User: Which surface of this anti-sigma factor antagonist does the antibody Fv cover?

Target: MEVMFRSSGNVLITLLRGDIDHHTASALRHTIDQSMKEFGCSDLVMDFSGVGFMDSAGIGVVLGRYKKMVKSGGRICISGCSPHVARLLEMAGVFSLVQQADTQRQAELMLQSAPQMTGEV

Starting Fv: VH: EVQLVESGGGLIQPGGSLRLSCSASEFTFSDYFMTWVRQAPGKGLEWVSIIFLKGGTKYADSVKGRFSISRDDSRNTLYLQMNSLRAEDTAVYYCARERSKDGIYPLGGGLDIWGQGTMVTVSS VL: QSALTQPPSASGSPGQSVTISCTGTRSNIGLFNSVSWYQQHPGKAPKLIISEVSKRASGVPARFSGSKSGNRASLTVSGLQTEDEADYYCSSYDVDTGTTVFGTGTKVTVL

This is the structural model for those sequences.
């Protein structure tokens, strides 16, 4: 599995390549959390364009980062999902909590702008 | 050309302090993680410390609490403050640049630029 | 330091191949592709030759190649030349400690 990072302002963009499963999930969680600190970022993009396979551990990585971002006052967005990965996350209810974008740039721009008020007010 | 130049090494007694400097040139210093690596005479390479873009730091267990890494991006300079020095700290100290490409930082991407090193000798 | 294990020495004649192993754990070699290789000539600073397991650094000859299988990384020097006589170190990022670890080093001798 390969993990790469870039930052833009307060947004950390995590580029993932390979499979996300029970073997890699714990290490991936730890690495993302450490990199948020190392780059001094408060918001997270997880780019899935290089992810070929993901199981329920991958859903857990996403939801765990969502909970952590909510607790710290930051935001999370997902980008670049294949149709299969997007369906898996949708069936797990992830997109009711976590924003989705087609590209890294779109995700980055969403997190650099003021938060949208969902549910009006 | 891209260069790193260390200075500040020398002979010091146990319990003493030394401050190493590393001057960077011909690259955007503030865009790179910077690392100290040491090599005792006749021994292998040992990772010492890293400083990240926004001032986060990590240390090897052998130096934690005694050494402090810092950077001054306006002066393109990396520092290593070494306190409570011990005989086992005797080594050549290298400053090195963490690799990145087009603003992308691979996890463990390696050290693509090294200085010449500066010798620190800790002896009574 | 907690080091990656390398053989202390390796040797070959000019034109032969030499392979250097670098053995670690699941947390530092097995899970992620974070292995680098350095060449160090006597009295010189180390030079990066391979990053991300198999990517040659700029200006490094194609006779240097890297690979990984399980918890073991390998550097192969094919078509060995006299200037390849040096010390070689692997390194990798350990996901459990969040730090870089170096290998024990291998002295390559060209016979």

Model: It covers the edge of the target's first strand, M1 to F5, and the neighboring helix, roughly T24 to F39. Numbering is sequential along each chain, including the antibody's. Every structure and binding outcome here is predicted from a model, not measured.

User: I'm tempted to drop heavy-chain P106→R from the panel. Would I miss a better binder?

Model: No, predicted binding declines. Proline only grazes target V3 and M4. Arginine packs against M4, but neighboring heavy-chain L107 loses target T31. Proline's rigidity may help hold CDR-H3 in shape.

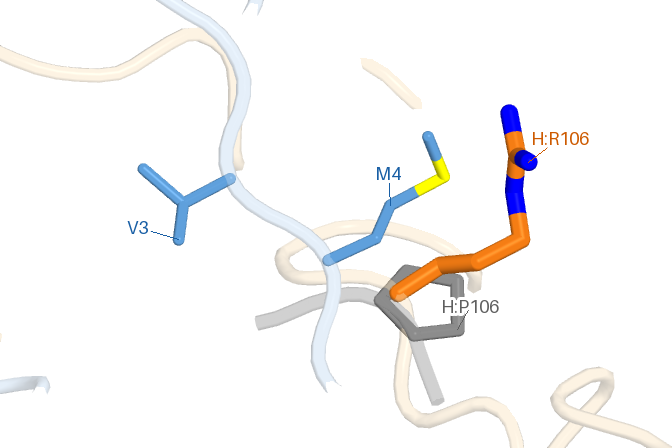
Heavy-chain P106→R beside target V3 and M4, with the old side chain gray, the new one orange and the target blue. Dashes in these pictures mark polar contacts in a single prediction; only those that persist from model to model count as bonds in the text.

User: Would a mutant combining heavy-chain L53→F and L107→F with light-chain F32→V bind weaker or stronger than the current lead?

Model: Much weaker, the model predicts. Originally, L53 touches target F39, L107 contacts V3, F5 and T31, and F32 covers M1, V3, A27 and T31. The mutant has no reliable placement, and this result can't apportion blame among the substitutions.

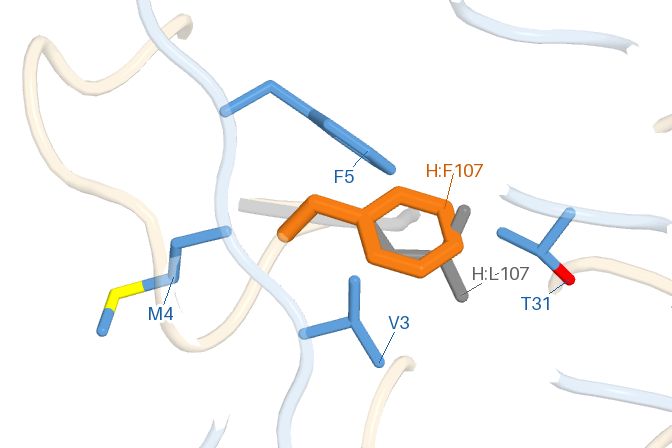
Heavy-chain L107→F overlaid on the lead's pose, near target V3, F5 and T31.

User: In which direction does light-chain F32→H push binding?

Model: Sharply downward, by prediction, leaving the binding mode uncertain. This CDR-L1 phenylalanine sits on a largely nonpolar patch between the target's strand and helix. Histidine keeps a ring but is probably too polar there.

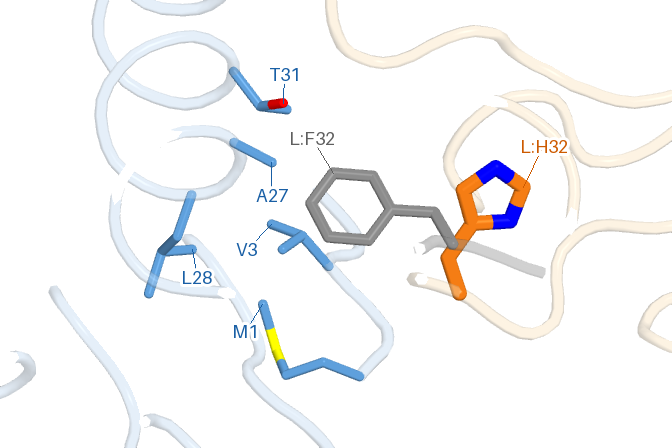
Light-chain F32→H among target M1, V3, A27 and T31.

User: Would skipping light-chain L31→R cost me a better binder?

Model: No, expected binding falls steeply, with no dependable pose. Leucine rests on target T24 while its backbone hydrogen-bonds to M1's. Arginine could keep that bond in principle, so its length and charge are the likelier problem.

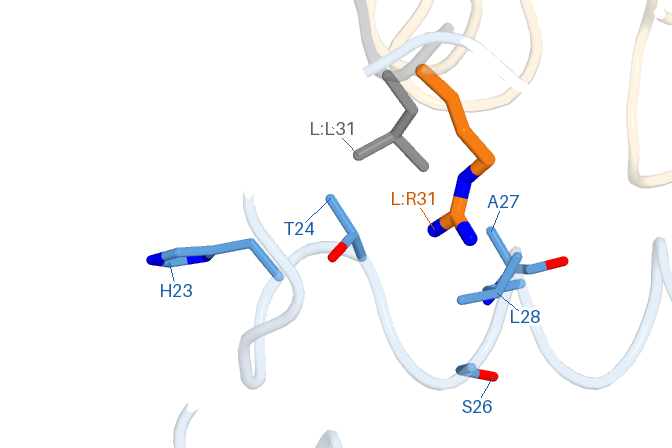
Light-chain L31→R superimposed on the lead's pose, near target H23, T24 and A27.

User: Is light-chain F32→D weaker or stronger?

Model: Far weaker, most likely; the model cannot settle on a pose. Aspartate offers a charge where phenylalanine covers target M1, V3 and A27. As with histidine, the result suggests this patch needs a hydrophobic partner.

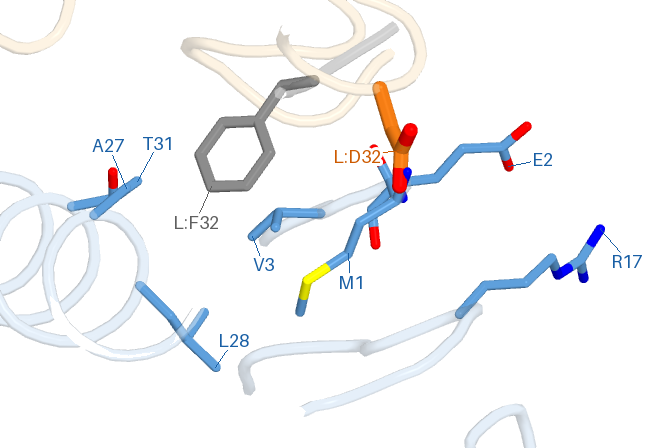
Light-chain F32→D overlaid on the lead's pose, near target M1, V3, A27 and T31.

User: Which way does light-chain D96→S move binding?

Model: Nowhere; the prediction stays about level. This CDR-L3 aspartate just brushes target H30, and serine makes no lasting contact. Light-chain Y93 gains a hydrogen bond to target Q34, while heavy-chain L107 loses target F5. The lead keeps aspartate.

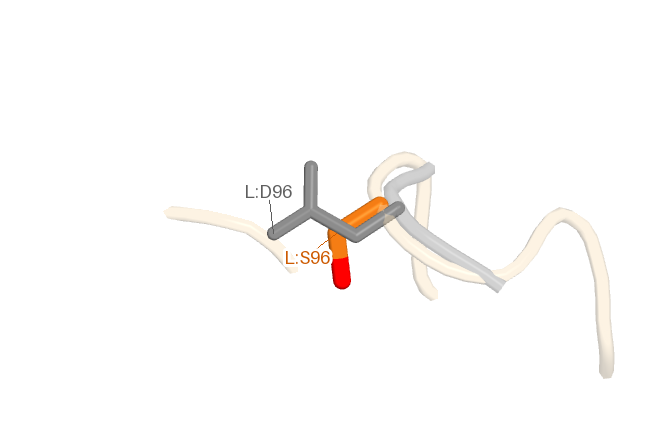
Light-chain D96→S, with no target residue close enough to draw.

User: If I drop light-chain R26→L, do I miss an improvement?

Model: No, modelled binding is far poorer, and the pose becomes doubtful. This CDR-L1 arginine lies against target H23 and hydrogen-bonds to its backbone. Leucine's side chain can't donate that bond, which may explain the loss.

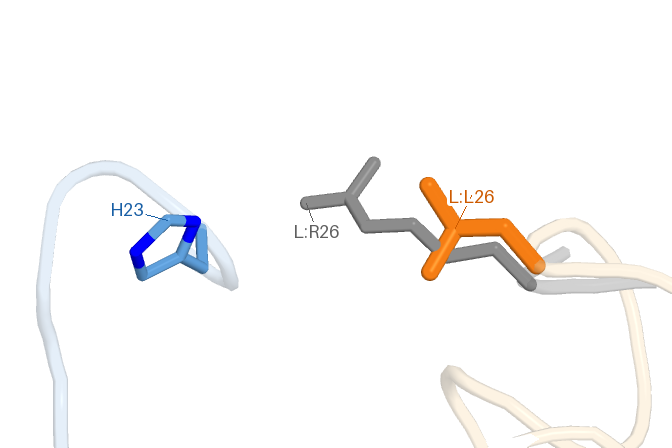
Light-chain R26→L superimposed on the lead's pose, beside target H23.

User: Would heavy-chain L107→F alone bind weaker or stronger?

Model: Much weaker, the model suggests, with no trustworthy pose. Leucine fits among target V3, F5 and T31 while pairing its backbone with V3's. Phenylalanine is also hydrophobic, so the trouble is probably its bulk or flat shape.

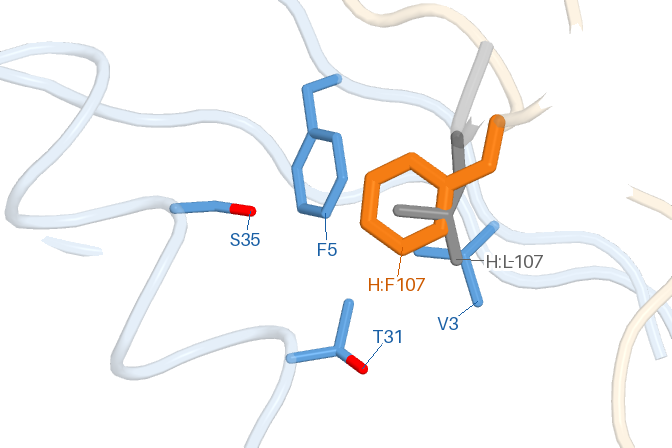
Heavy-chain L107→F overlaid on the lead's pose, near target V3, F5 and T31.

User: Where does heavy-chain F33→E take binding?

Model: Far downward in the prediction, without a convincing placement. The CDR-H1 phenylalanine packs against target F39. Glutamate would swap that hydrophobic contact for a charge that is probably costly to bury.

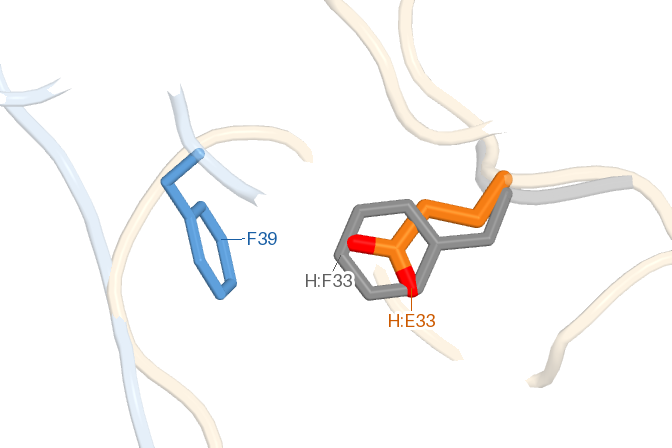
Heavy-chain F33→E superimposed on the lead's pose, beside target F39.

User: Would I lose a better binder by omitting heavy-chain K54→P with light-chain L31→Y and N33→Y?

Model: No, predicted binding drops heavily. In the lead, K54 touches target F39 and G40, while L31 and N33 hydrogen-bond through their backbones to target M1. Proline could distort CDR-H2, or the tyrosines could crowd M1, but without a credible pose the cause stays open.

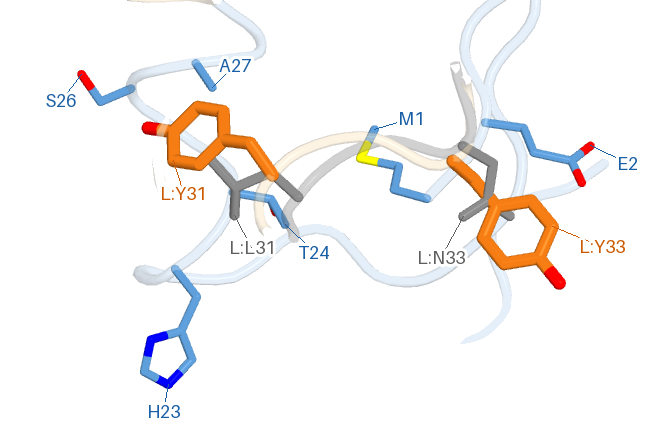
Light-chain L31→Y and N33→Y overlaid on the lead's pose, near target M1, E2 and T24.

User: Does heavy-chain Y105→S come out weaker or stronger?

Model: Far weaker, most likely, and the model loses confidence in the pose. Tyrosine pairs its backbone with target F5 and lays its side chain against F39. Serine is probably too small and polar to replace that packing.

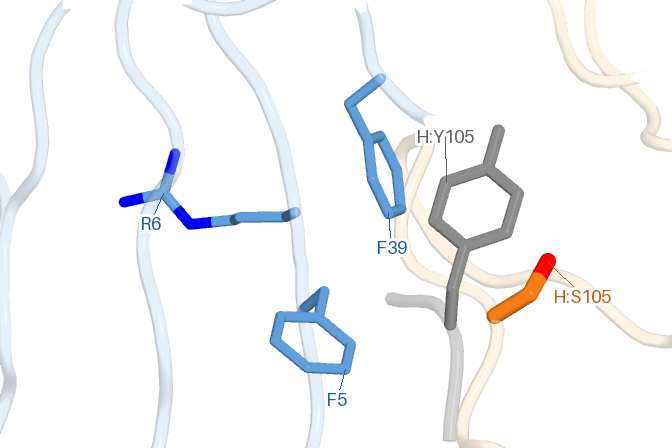
Heavy-chain Y105→S superimposed on the lead's pose, near target F5, R6 and F39.

User: And which direction for heavy-chain Y105→V?

Model: Neither; computed binding holds about steady. Valine keeps the backbone bond to target F5 and the packing on F39, although light-chain L31 loses its bond to target M1. Nonpolar packing apparently matters more here than a ring. Tyrosine stays in the lead.

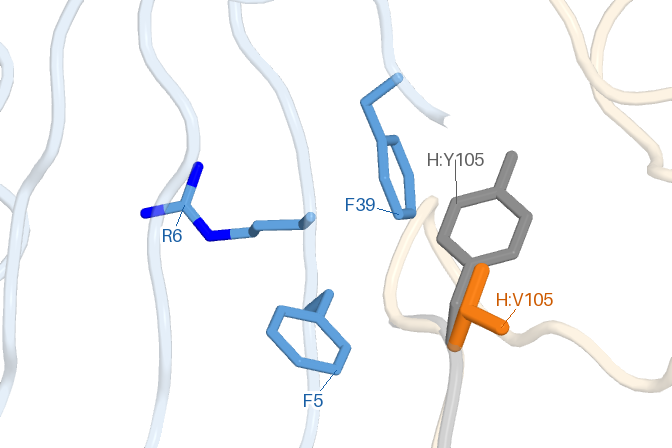
Heavy-chain Y105→V near target F5, R6 and F39.

User: I'm tempted to cut light-chain G98→S. Would I miss anything?

Model: Yes, keep it; it is predicted to bind better. Glycine makes no persistent contact, whereas serine hydrogen-bonds to target H30 and touches Q34. That new link from CDR-L3 to the helix seems to outweigh heavy-chain L107 losing target F5. This becomes the current lead.

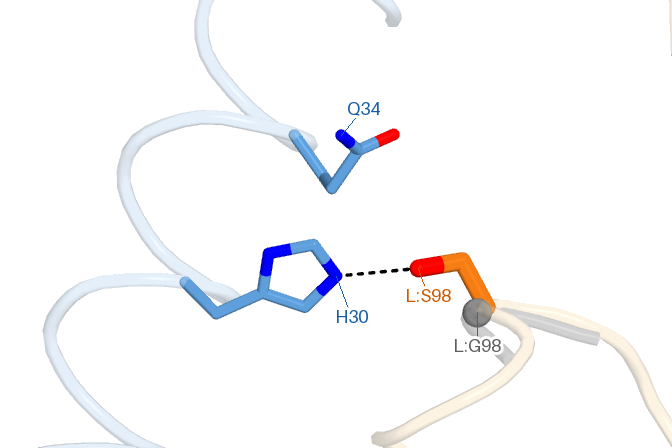
Light-chain G98→S beside target H30 and Q34.

User: Would adding heavy-chain G56→N make it weaker or stronger?

Model: Stronger, most likely. This CDR-H2 glycine has no stable contact, but asparagine hydrogen-bonds to the backbone of target K37. Its amide plausibly suits the exposed carbonyls where a helix ends. Heavy-chain K54 also gains a hydrogen bond to target N10. The lead now carries both S98 and N56.

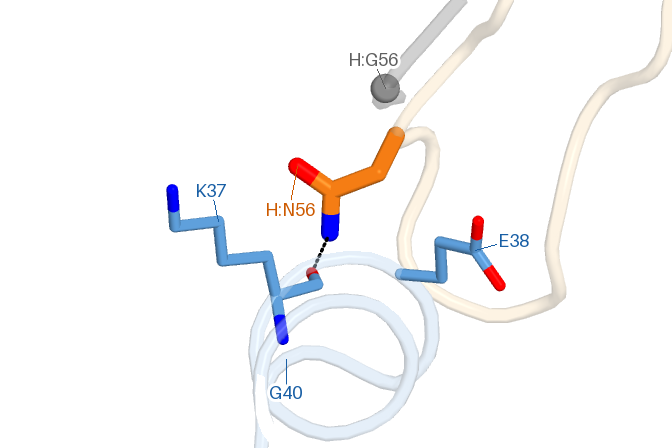
Heavy-chain G56→N near target K37, E38 and G40.

User: How does binding shift with heavy-chain G103→H and L107→W plus light-chain R26→N?

Model: Steeply downward, by prediction, with no reliable pose. In the current lead, G103 skims target F5 and R6, R26 grazes H23, and L107 contacts V3 and T31. Given the phenylalanine result at 107, tryptophan is a suspect, but its effect isn't isolated.

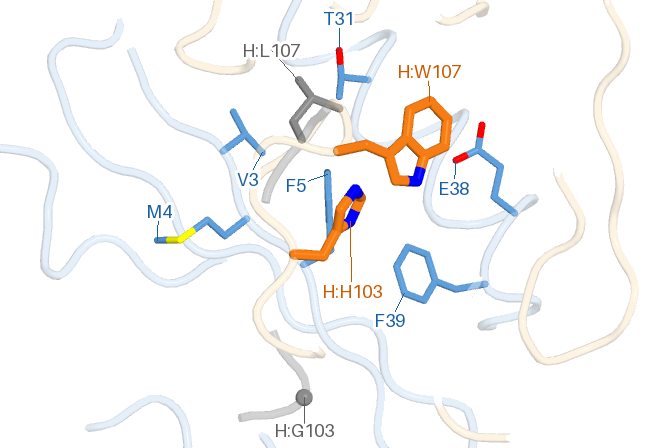
Heavy-chain L107→W and G103→H overlaid on the lead's pose, near target V3, F5, T31 and F39.

User: Could I drop heavy-chain F33→L and L111→F with light-chain T100→Y without missing a better binder?

Model: No, keep this mutant; predicted binding improves. Leucine preserves the packing on target F39, while positions 111 and 100 make no steady target contact before or after. In the heavy chain, F52 gains target F39, P106 gains M4, and N56 bonds to E38's backbone. Heavy-chain K54 loses target N10, and light-chain S98 loses Q34. The loops may settle differently, but no single substitution can take credit. All three join the lead.

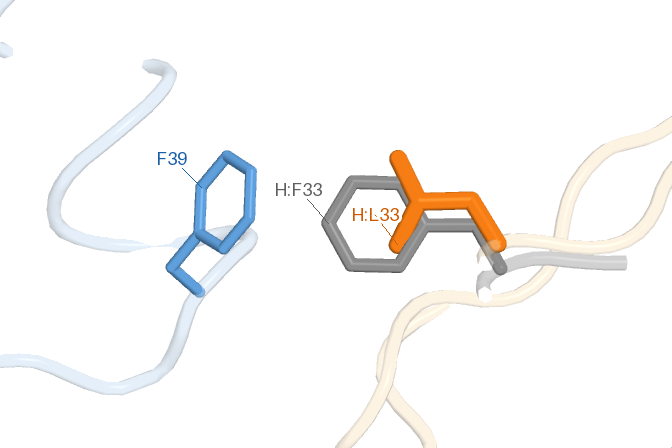
Heavy-chain F33→L beside target F39.

User: Would heavy-chain L33→R then bind weaker or stronger?

Model: Much weaker, the model predicts. Arginine keeps leucine's contact with target F39 and adds a salt bridge to E38, and heavy-chain L53 and K54 also reach F39. However, heavy-chain F52 loses F39, and K54 loses its hydrogen bonds to the target backbone at G9 and G40. With glutamate also faring poorly, either charge seems unwelcome here.

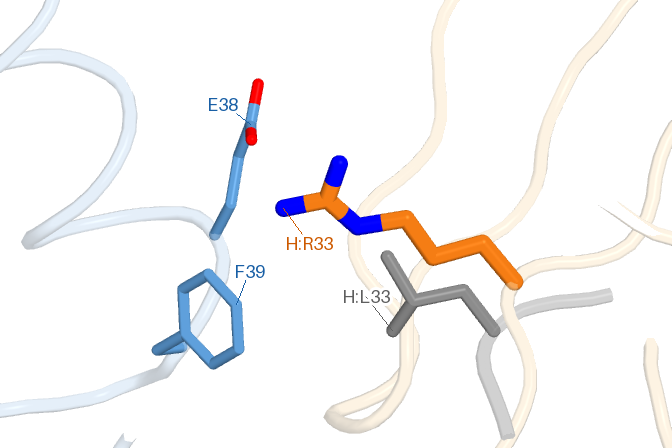
Heavy-chain L33→R near target E38 and F39.

User: Which design is best overall?

Model: The one with heavy-chain F33→L, G56→N and L111→F and light-chain G98→S and T100→Y. It is predicted to bind far better than the start, with a confidently modelled interface.

Final Fv: VH: EVQLVESGGGLIQPGGSLRLSCSASEFTFSDYLMTWVRQAPGKGLEWVSIIFLKGNTKYADSVKGRFSISRDDSRNTLYLQMNSLRAEDTAVYYCARERSKDGIYPLGGGFDIWGQGTMVTVSS VL: QSALTQPPSASGSPGQSVTISCTGTRSNIGLFNSVSWYQQHPGKAPKLIISEVSKRASGVPARFSGSKSGNRASLTVSGLQTEDEADYYCSSYDVDTSTYVFGTGTKVTVL

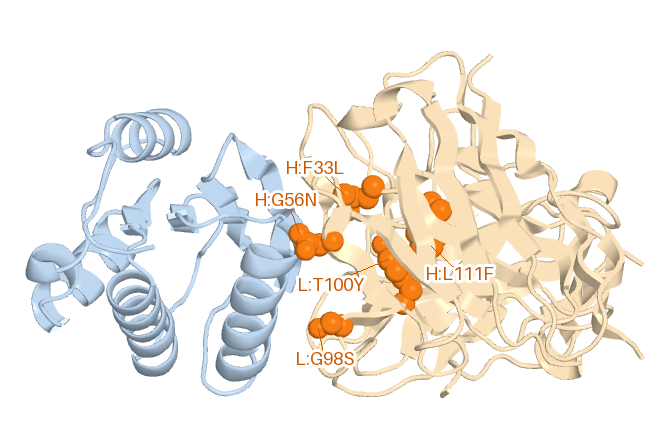
The final complex, with the target pale blue, the binder pale orange and side chains that differ from the start as orange spheres.

User: So what does this target want from a binder?

Model: The predictions favor backbone pairing along its first strand: heavy-chain Y105 and L107 with target F5 and V3, and light-chain L31 and N33 with target M1. Around that, they favor well-fitted hydrophobic side chains: leucine at heavy-chain 107 and light-chain 31, and phenylalanine at light-chain 32. Against target F39, they favor leucine or phenylalanine at heavy-chain 33 and tyrosine or valine at heavy-chain 105.

At the rim, they favor polar partners: light-chain R26 for target H23, light-chain S98 for H30, and heavy-chain N56 for the backbone of K37 and E38. They also favor keeping proline at heavy-chain 106. They weigh against aromatic bulk at heavy-chain 107, polar replacements at light-chain 31 and 32 or heavy-chain 105, and charge at heavy-chain 33, even when it brings a salt bridge.